Engineer: Which surface does this 69-residue minibinder cover? Its target is an MPN domain-containing protein from Lachnospiraceae.

Target sequence: MRITTYKTELNQDNLNVLVKEKSCNCTGVETLNTPSLIAEMFNVVFRLNKQTEEYLYMIALDNKGKPLGVFEISHGMVNMTICNPREIFIKALLCGASGIVIAHNHPSGDTTPSKEDIESYNRLKEAGKLIGINVLDSVIVGNSYYSFHENGI

Starting binder: SDRYRRAIRRFLRQVKYELAQINAFGDPSFRPYREHLQRLIEKFERILDDDDEDELYPFDRALDALLGQ

Backbone model:
Amino acid sequence: MRITTYKTELNQDNLNVLVKEKSCNCTGVETLNTPSLIAEMFNVVFRLNKQTEEYLYMIALDNKGKPLGVFEISHGMVNMTICNPREIFIKALLCGASGIVIAHNHPSGDTTPSKEDIESYNRLKEAGKLIGINVLDSVIVGNSYYSFHENGI
Amino acid sequence: SDRYRRAIRRFLRQVKYELAQINAFGDPSFRPYREHLQRLIEKFERILDDDDEDELYPFDRALDALLGQ
């Protein structure tokens, strides 16, 4: 399937505008409707399981679960507590998303979510209810993957 | 509550800008997005105009999450 990446930039009034970065084909991934396919896409396209730093991504989705775009939210040795829900939801709104999935890696290979990962996810879900954008899952990538949705979070 | 009101106004400025851009583009395929942004503006403007602080309390946790320090 086609995977398109975006970023945001500020205009002269310090307002966010959407900027397309690149597109590529992810051969062998036909949908992003399951956590295993989401993890595979991130490993194939972004090599998320091979990064030496922690990266945070967001997938913007339409109401049928079709990907509208992918955003790199942050990178570096930064925990999920630095994740800014406002920036995430502005990007999602600019795409016209009805839902999002977030994903990050643990360079150690251990996909066990931290307390901070869970608290940040719950905070993001609460903000999503206010904004009218569903937070569908959080996927941690390492030696395998961990889906919050699959594990009842 | 002045902090929440300032944050809501800042967020509304961003959403109103996006709505203006979509309206200027004029593509009918943006109708669902335009309608979503319009509903969001109406919701937040109602929160700002409401003198009843109890209306703000149902959103306090979500507003704090949205404003993220």

Analyst: It covers a largely hydrophobic patch on two target helices, including I90, L93, L94, L130 and I131, along with L15 and N16 on a strand. Every structure and outcome here comes from computation rather than measurement. Each design is compared with the reference, the best binder so far.

Engineer: Take L to A at position 66. In the binder's third helix, L66 rests against target A127 and I131 and shares a backbone hydrogen bond with target R86. Could this strengthen binding?

Analyst: No, predicted binding drops, and the binder has no reliable placement. Alanine probably leaves a gap where leucine covers hydrophobic surface. The starting binder remains the reference.

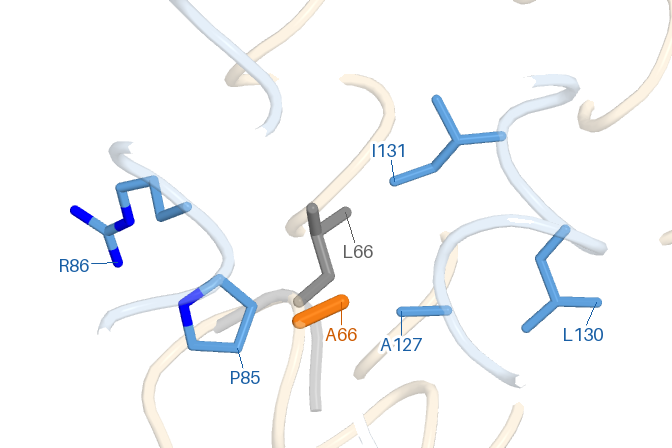
L to A at position 66, with the old side chain gray, the new one orange, and target residues including R86, A127 and I131 blue. The close-ups each come from a single predicted structure, whose polar contacts are dashed; the text counts only contacts that most of the models share.

Engineer: Next are H to Q at position 36 and F to Y at position 44, in the second helix. H36 hydrogen-bonds to the backbone of target I131, and F44 touches target L130. Binding stays about equal: true or false?

Analyst: False; it is predicted to weaken, so neither change stays. The new contacts are uncertain, and either change could be responsible.

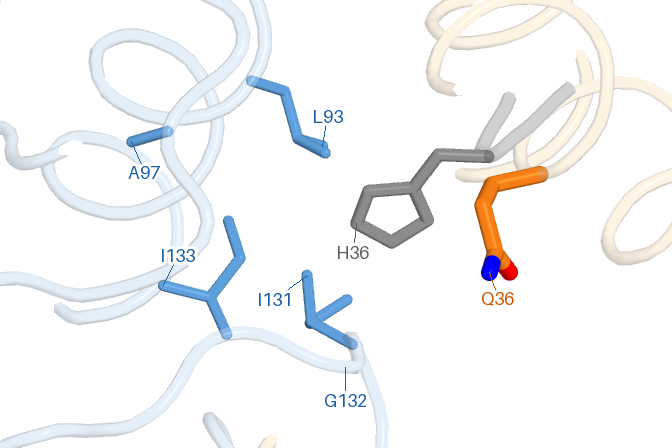
H to Q at position 36, overlaid on the earlier pose near target L93, I131 and G132.

Engineer: How does L to I at position 40 look, together with F to N at position 44? Binder L40 sits against target L93 and I131, and F44 against target L130.

Analyst: Poor; modelled binding deteriorates, with no dependable pose. Reshaping one hydrophobic side chain and making another small and polar may loosen the fit, though their effects cannot be separated. The reference stands.

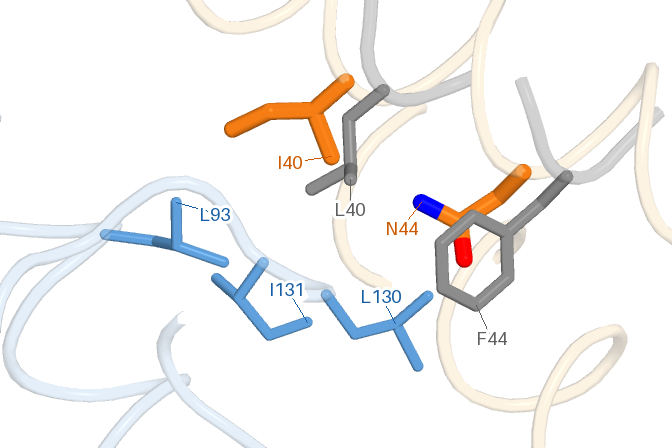
L to I at position 40 and F to N at position 44, overlaid on the earlier pose beside target L93, L130 and I131.

Engineer: Tell me what K to F at position 43 and F to Q at position 59 do to affinity. K43 hydrogen-bonds to the backbone of target L130, which F59 touches from a binder loop.

Analyst: They lower predicted affinity and are dropped. No clear pose emerges. Phenylalanine cannot make lysine's side-chain hydrogen bond, and glutamine adds polarity near a hydrophobic patch; either might matter.

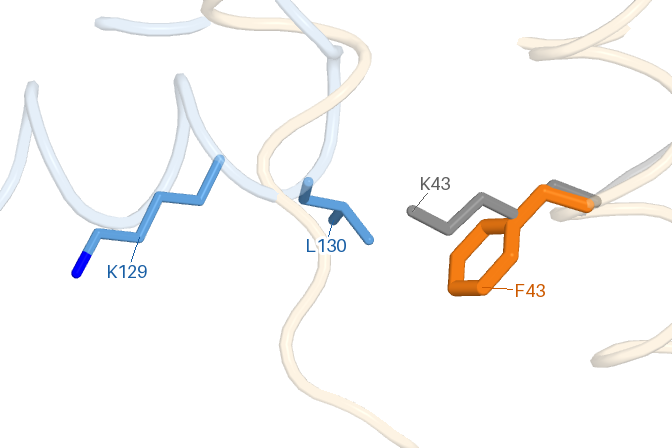
K to F at position 43, overlaid on the earlier pose by target K129 and L130.

Engineer: Could F to L at position 59, replacing that same ring against target L130, boost binding by itself?

Analyst: Yes, it is predicted to, and this design becomes the reference. L59 makes no consistent target contact, so the contacts do not explain the gain. Perhaps a smaller residue that is still hydrophobic lets the binder settle better.

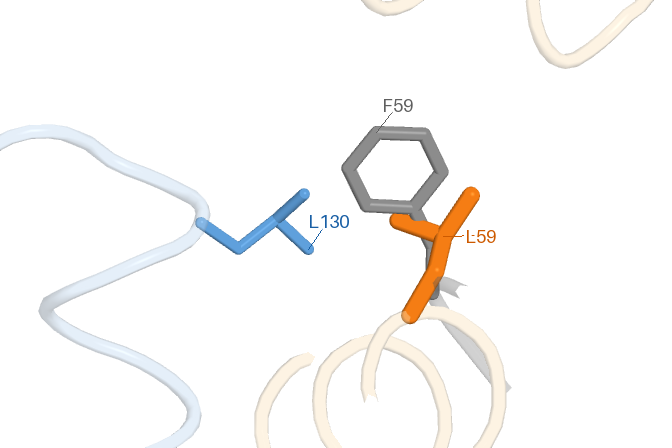
F to L at position 59, with target L130.

Engineer: Now L to Y at position 37, where the second helix's leucine only grazes target L93. Is it true that this design and the reference bind about equally?

Analyst: No, computed binding is far worse, and the change is discarded. The binder cannot be placed with confidence. Since L37 has so little target contact, tyrosine's bulk may be upsetting the binder's own packing or crowding the interface.

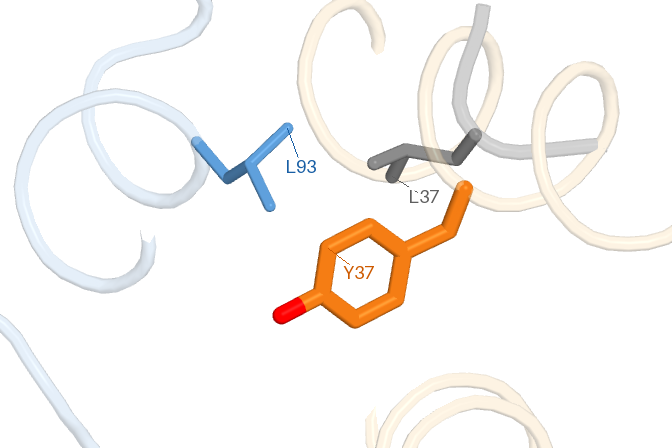
L to Y at position 37, near target L93.

Engineer: How does F to Y at position 44 look alone? The phenylalanine lies against target L130.

Analyst: Very poor; predicted binding falls sharply, leaving no trustworthy pose. Tyrosine adds only a hydroxyl, which suggests that this spot lacks either the room or a hydrogen-bond partner for it. F44 stays.

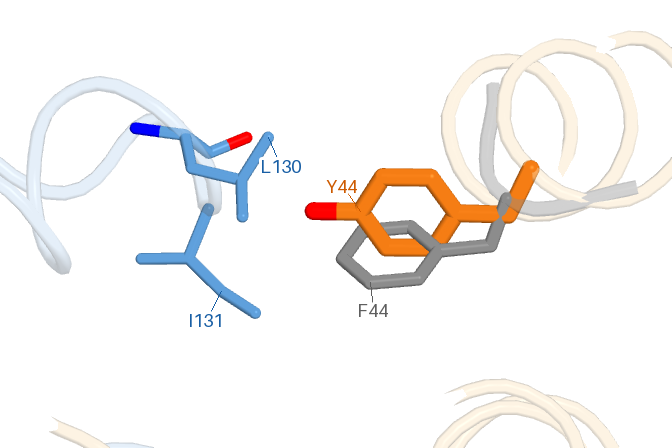
F to Y at position 44, overlaid on the earlier pose beside target L130 and I131.

Engineer: Tell me what L to T at position 40 does to affinity, given the leucine's contacts with target L93 and I131.

Analyst: It greatly lowers expected affinity, so L40 stays. The new contacts are unresolved, but threonine is shorter and partly polar, and probably covers those two hydrophobic side chains poorly.

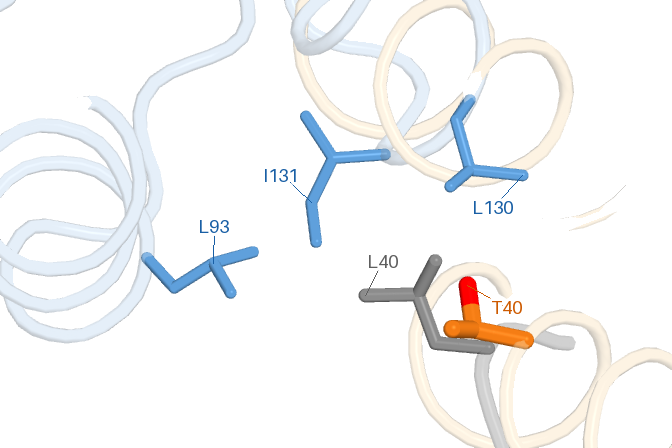
L to T at position 40, overlaid on the earlier pose by target L93, L130 and I131.

Engineer: Consider Y to H at position 33, in the second helix. Y33 touches target L93 and G96 and hydrogen-bonds to that leucine's backbone. Could this improve binding?

Analyst: Yes, modelled binding improves, and H33 joins L59 in the reference. Histidine keeps the same contacts and hydrogen bond, while binder K43 stops packing against target L130. The contacts offer no clear explanation, though a smaller ring may fit more easily against the target's backbone.

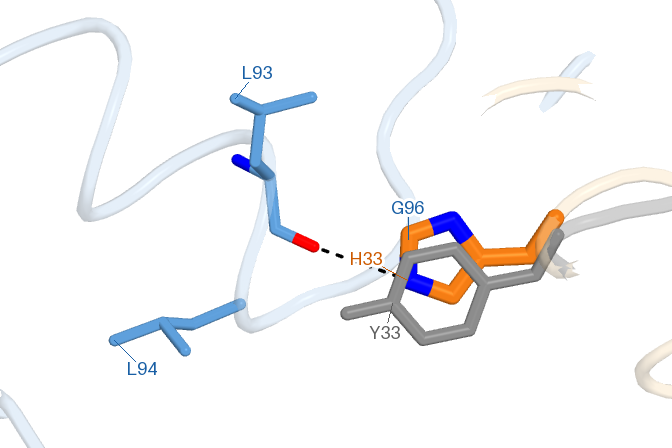
Y to H at position 33, with target L93, L94 and G96.

Engineer: With H33 in place, take F to Y at position 44 again, where the ring still meets target L130. Binding holds level: true or false?

Analyst: False; it is predicted to be far weaker, again without a settled pose. The hydroxyl seems just as unwelcome in this background, and the reference keeps F44.

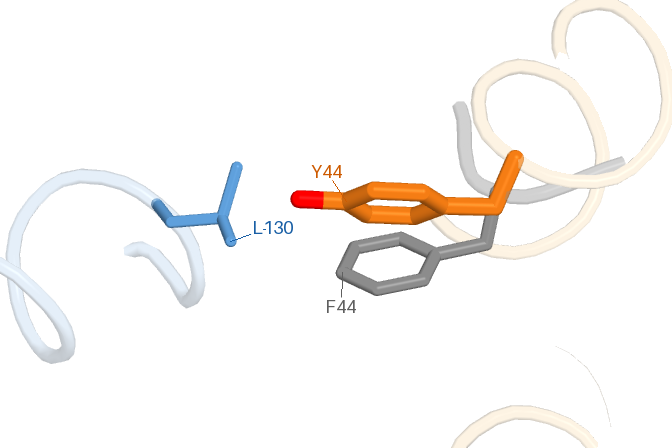
F to Y at position 44, overlaid on the earlier pose next to target L130.

Engineer: How do R to I at position 13 and L to F at position 63 look? In the first helix, R13 hydrogen-bonds to the backbone of target D13 and leans on target L15. In the third, L63 touches target L130.

Analyst: Poor; computed binding declines, and neither is kept. I13 loses the hydrogen bond and only brushes target L15. F63 has no lasting target contact, although binder L59 now reaches target L130. The losses at either changed position could explain the decline.

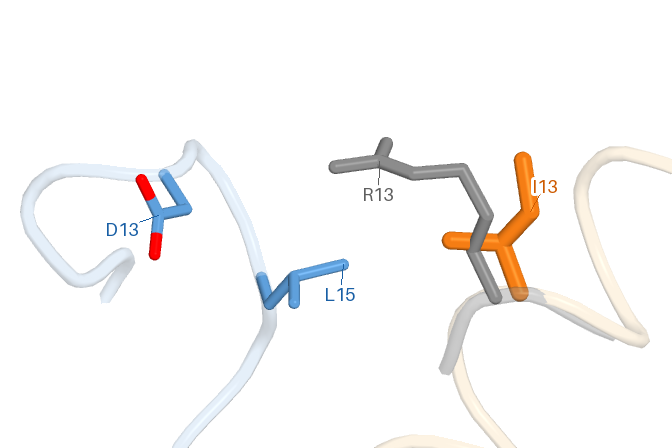
R to I at position 13, with target D13 and L15.

Engineer: What does L to Y at position 37 do to affinity in the current reference? L37 still just skims target L93.

Analyst: It lowers predicted affinity steeply, and no convincing pose appears. The repeat suggests that a large, polar-tipped ring fits badly here with either residue at position 33. L37 stays.

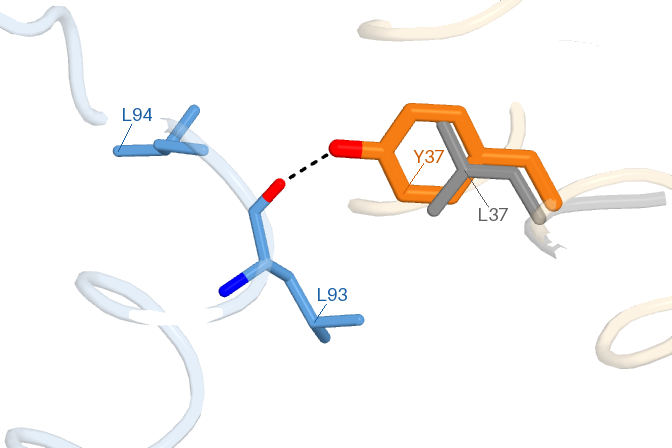
L to Y at position 37, near target L93 and L94.

Engineer: Could Q to D at position 14 with H to N at position 36 boost binding? Q14 hydrogen-bonds to both the backbone and side chain of target N16, and nestles against it and target I90. H36 bonds to the backbone of target I131.

Analyst: No, binding is expected to be much weaker, and both are dropped. The pose is uncertain. Aspartate is shorter than glutamine and lacks its hydrogen-bond donor, while asparagine may not reach histidine's partner. Neither change is isolated here.

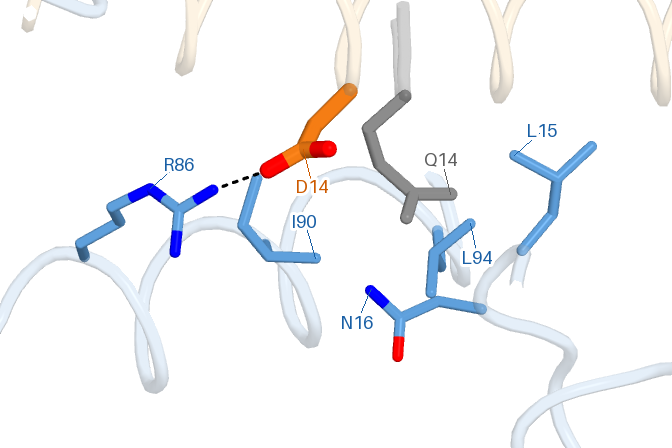
Q to D at position 14, with target residues including L15, N16 and I90.

Engineer: Suppose L to Q at position 40, replacing the leucine against target L93 and I131, leaves binding about equal. True or false?

Analyst: False; modelled binding is far worse, with no reliable placement, so L40 remains. Glutamine has more reach than threonine yet also fares badly, which points to a need for hydrophobic character as well as fit.

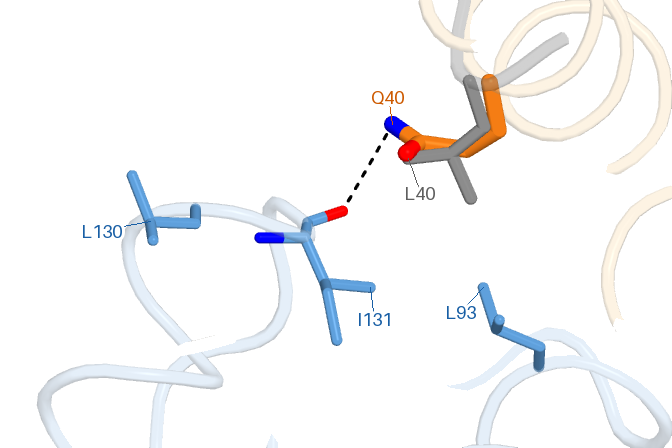
L to Q at position 40, beside target L93, L130 and I131.

Engineer: How does Q to L at position 69 look? This residue ends the binder and has no regular contact with the target.

Analyst: Unremarkable, with predicted binding about the same. Leucine finds no steady partner either, probably because this tail lies outside the interface. The reference keeps Q69.

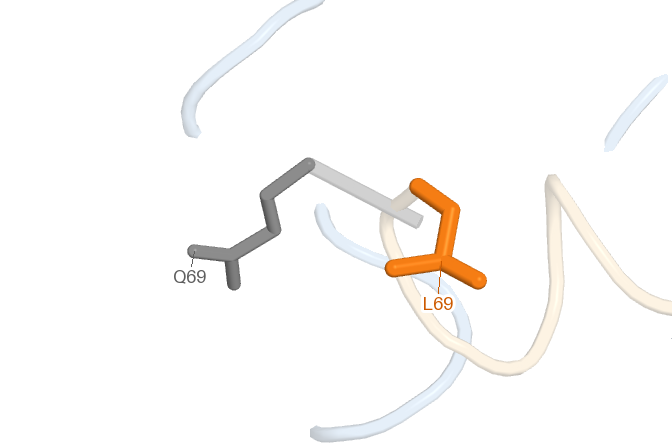
Q to L at position 69, with the old binder overlaid on the new pose and no target residue close enough to draw.

Engineer: Tell me what R to A at position 10 and L to W at position 66 do to affinity. R10, in the first helix, sits near the like charge of target R86. In this reference, L66 touches target F89, A127, L130 and I131.

Analyst: They raise predicted affinity, and both are carried forward. A10 has no steady target contact, while W66 lies against target R86, A127, L130 and I131. Binder A7 gains packing with target R86, binder F44 with target I131, and binder R61 with target E126, though binder L63 leaves target L130. Less charge repulsion and a broader hydrophobic side chain may both help, but neither change can take the credit alone.

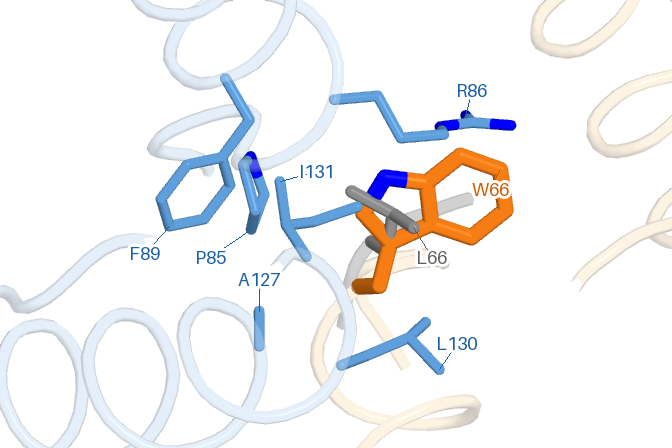
L to W at position 66, with target residues including R86, A127, L130 and I131.

Engineer: Which design comes out best overall?

Analyst: That one, and it is predicted to bind far better than the start. It combines R to A at position 10, Y to H at position 33, F to L at position 59 and L to W at position 66, and its interface is modelled with confidence.

Final binder: SDRYRRAIRAFLRQVKYELAQINAFGDPSFRPHREHLQRLIEKFERILDDDDEDELYPLDRALDAWLGQ

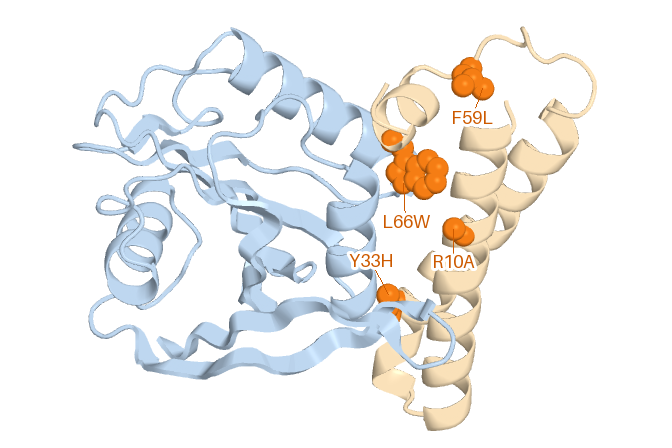
The whole final complex, with the target pale blue, the binder pale orange, and side chains that differ from the start as orange spheres.

Engineer: So what does this target want from a binder?

Analyst: The predictions favor hydrophobic cover over target L93, L130 and I131, supplied by binder F11, L40, F44 and a large side chain at position 66. Around that center, the favored design hydrogen-bonds to the target's backbone through R13, Q14, H33, H36 and K43, with Q14 also engaging the side chain of target N16. Of those polar positions, only 33 is changed alone, and there histidine is preferred to tyrosine.

The predictions also favor leucine at binder positions 37 and 59, despite little direct contact, and possibly a small neutral residue at position 10, near target R86. They argue against polar side chains at position 40, tyrosine at position 37 or 44, and shrinking position 66 to alanine.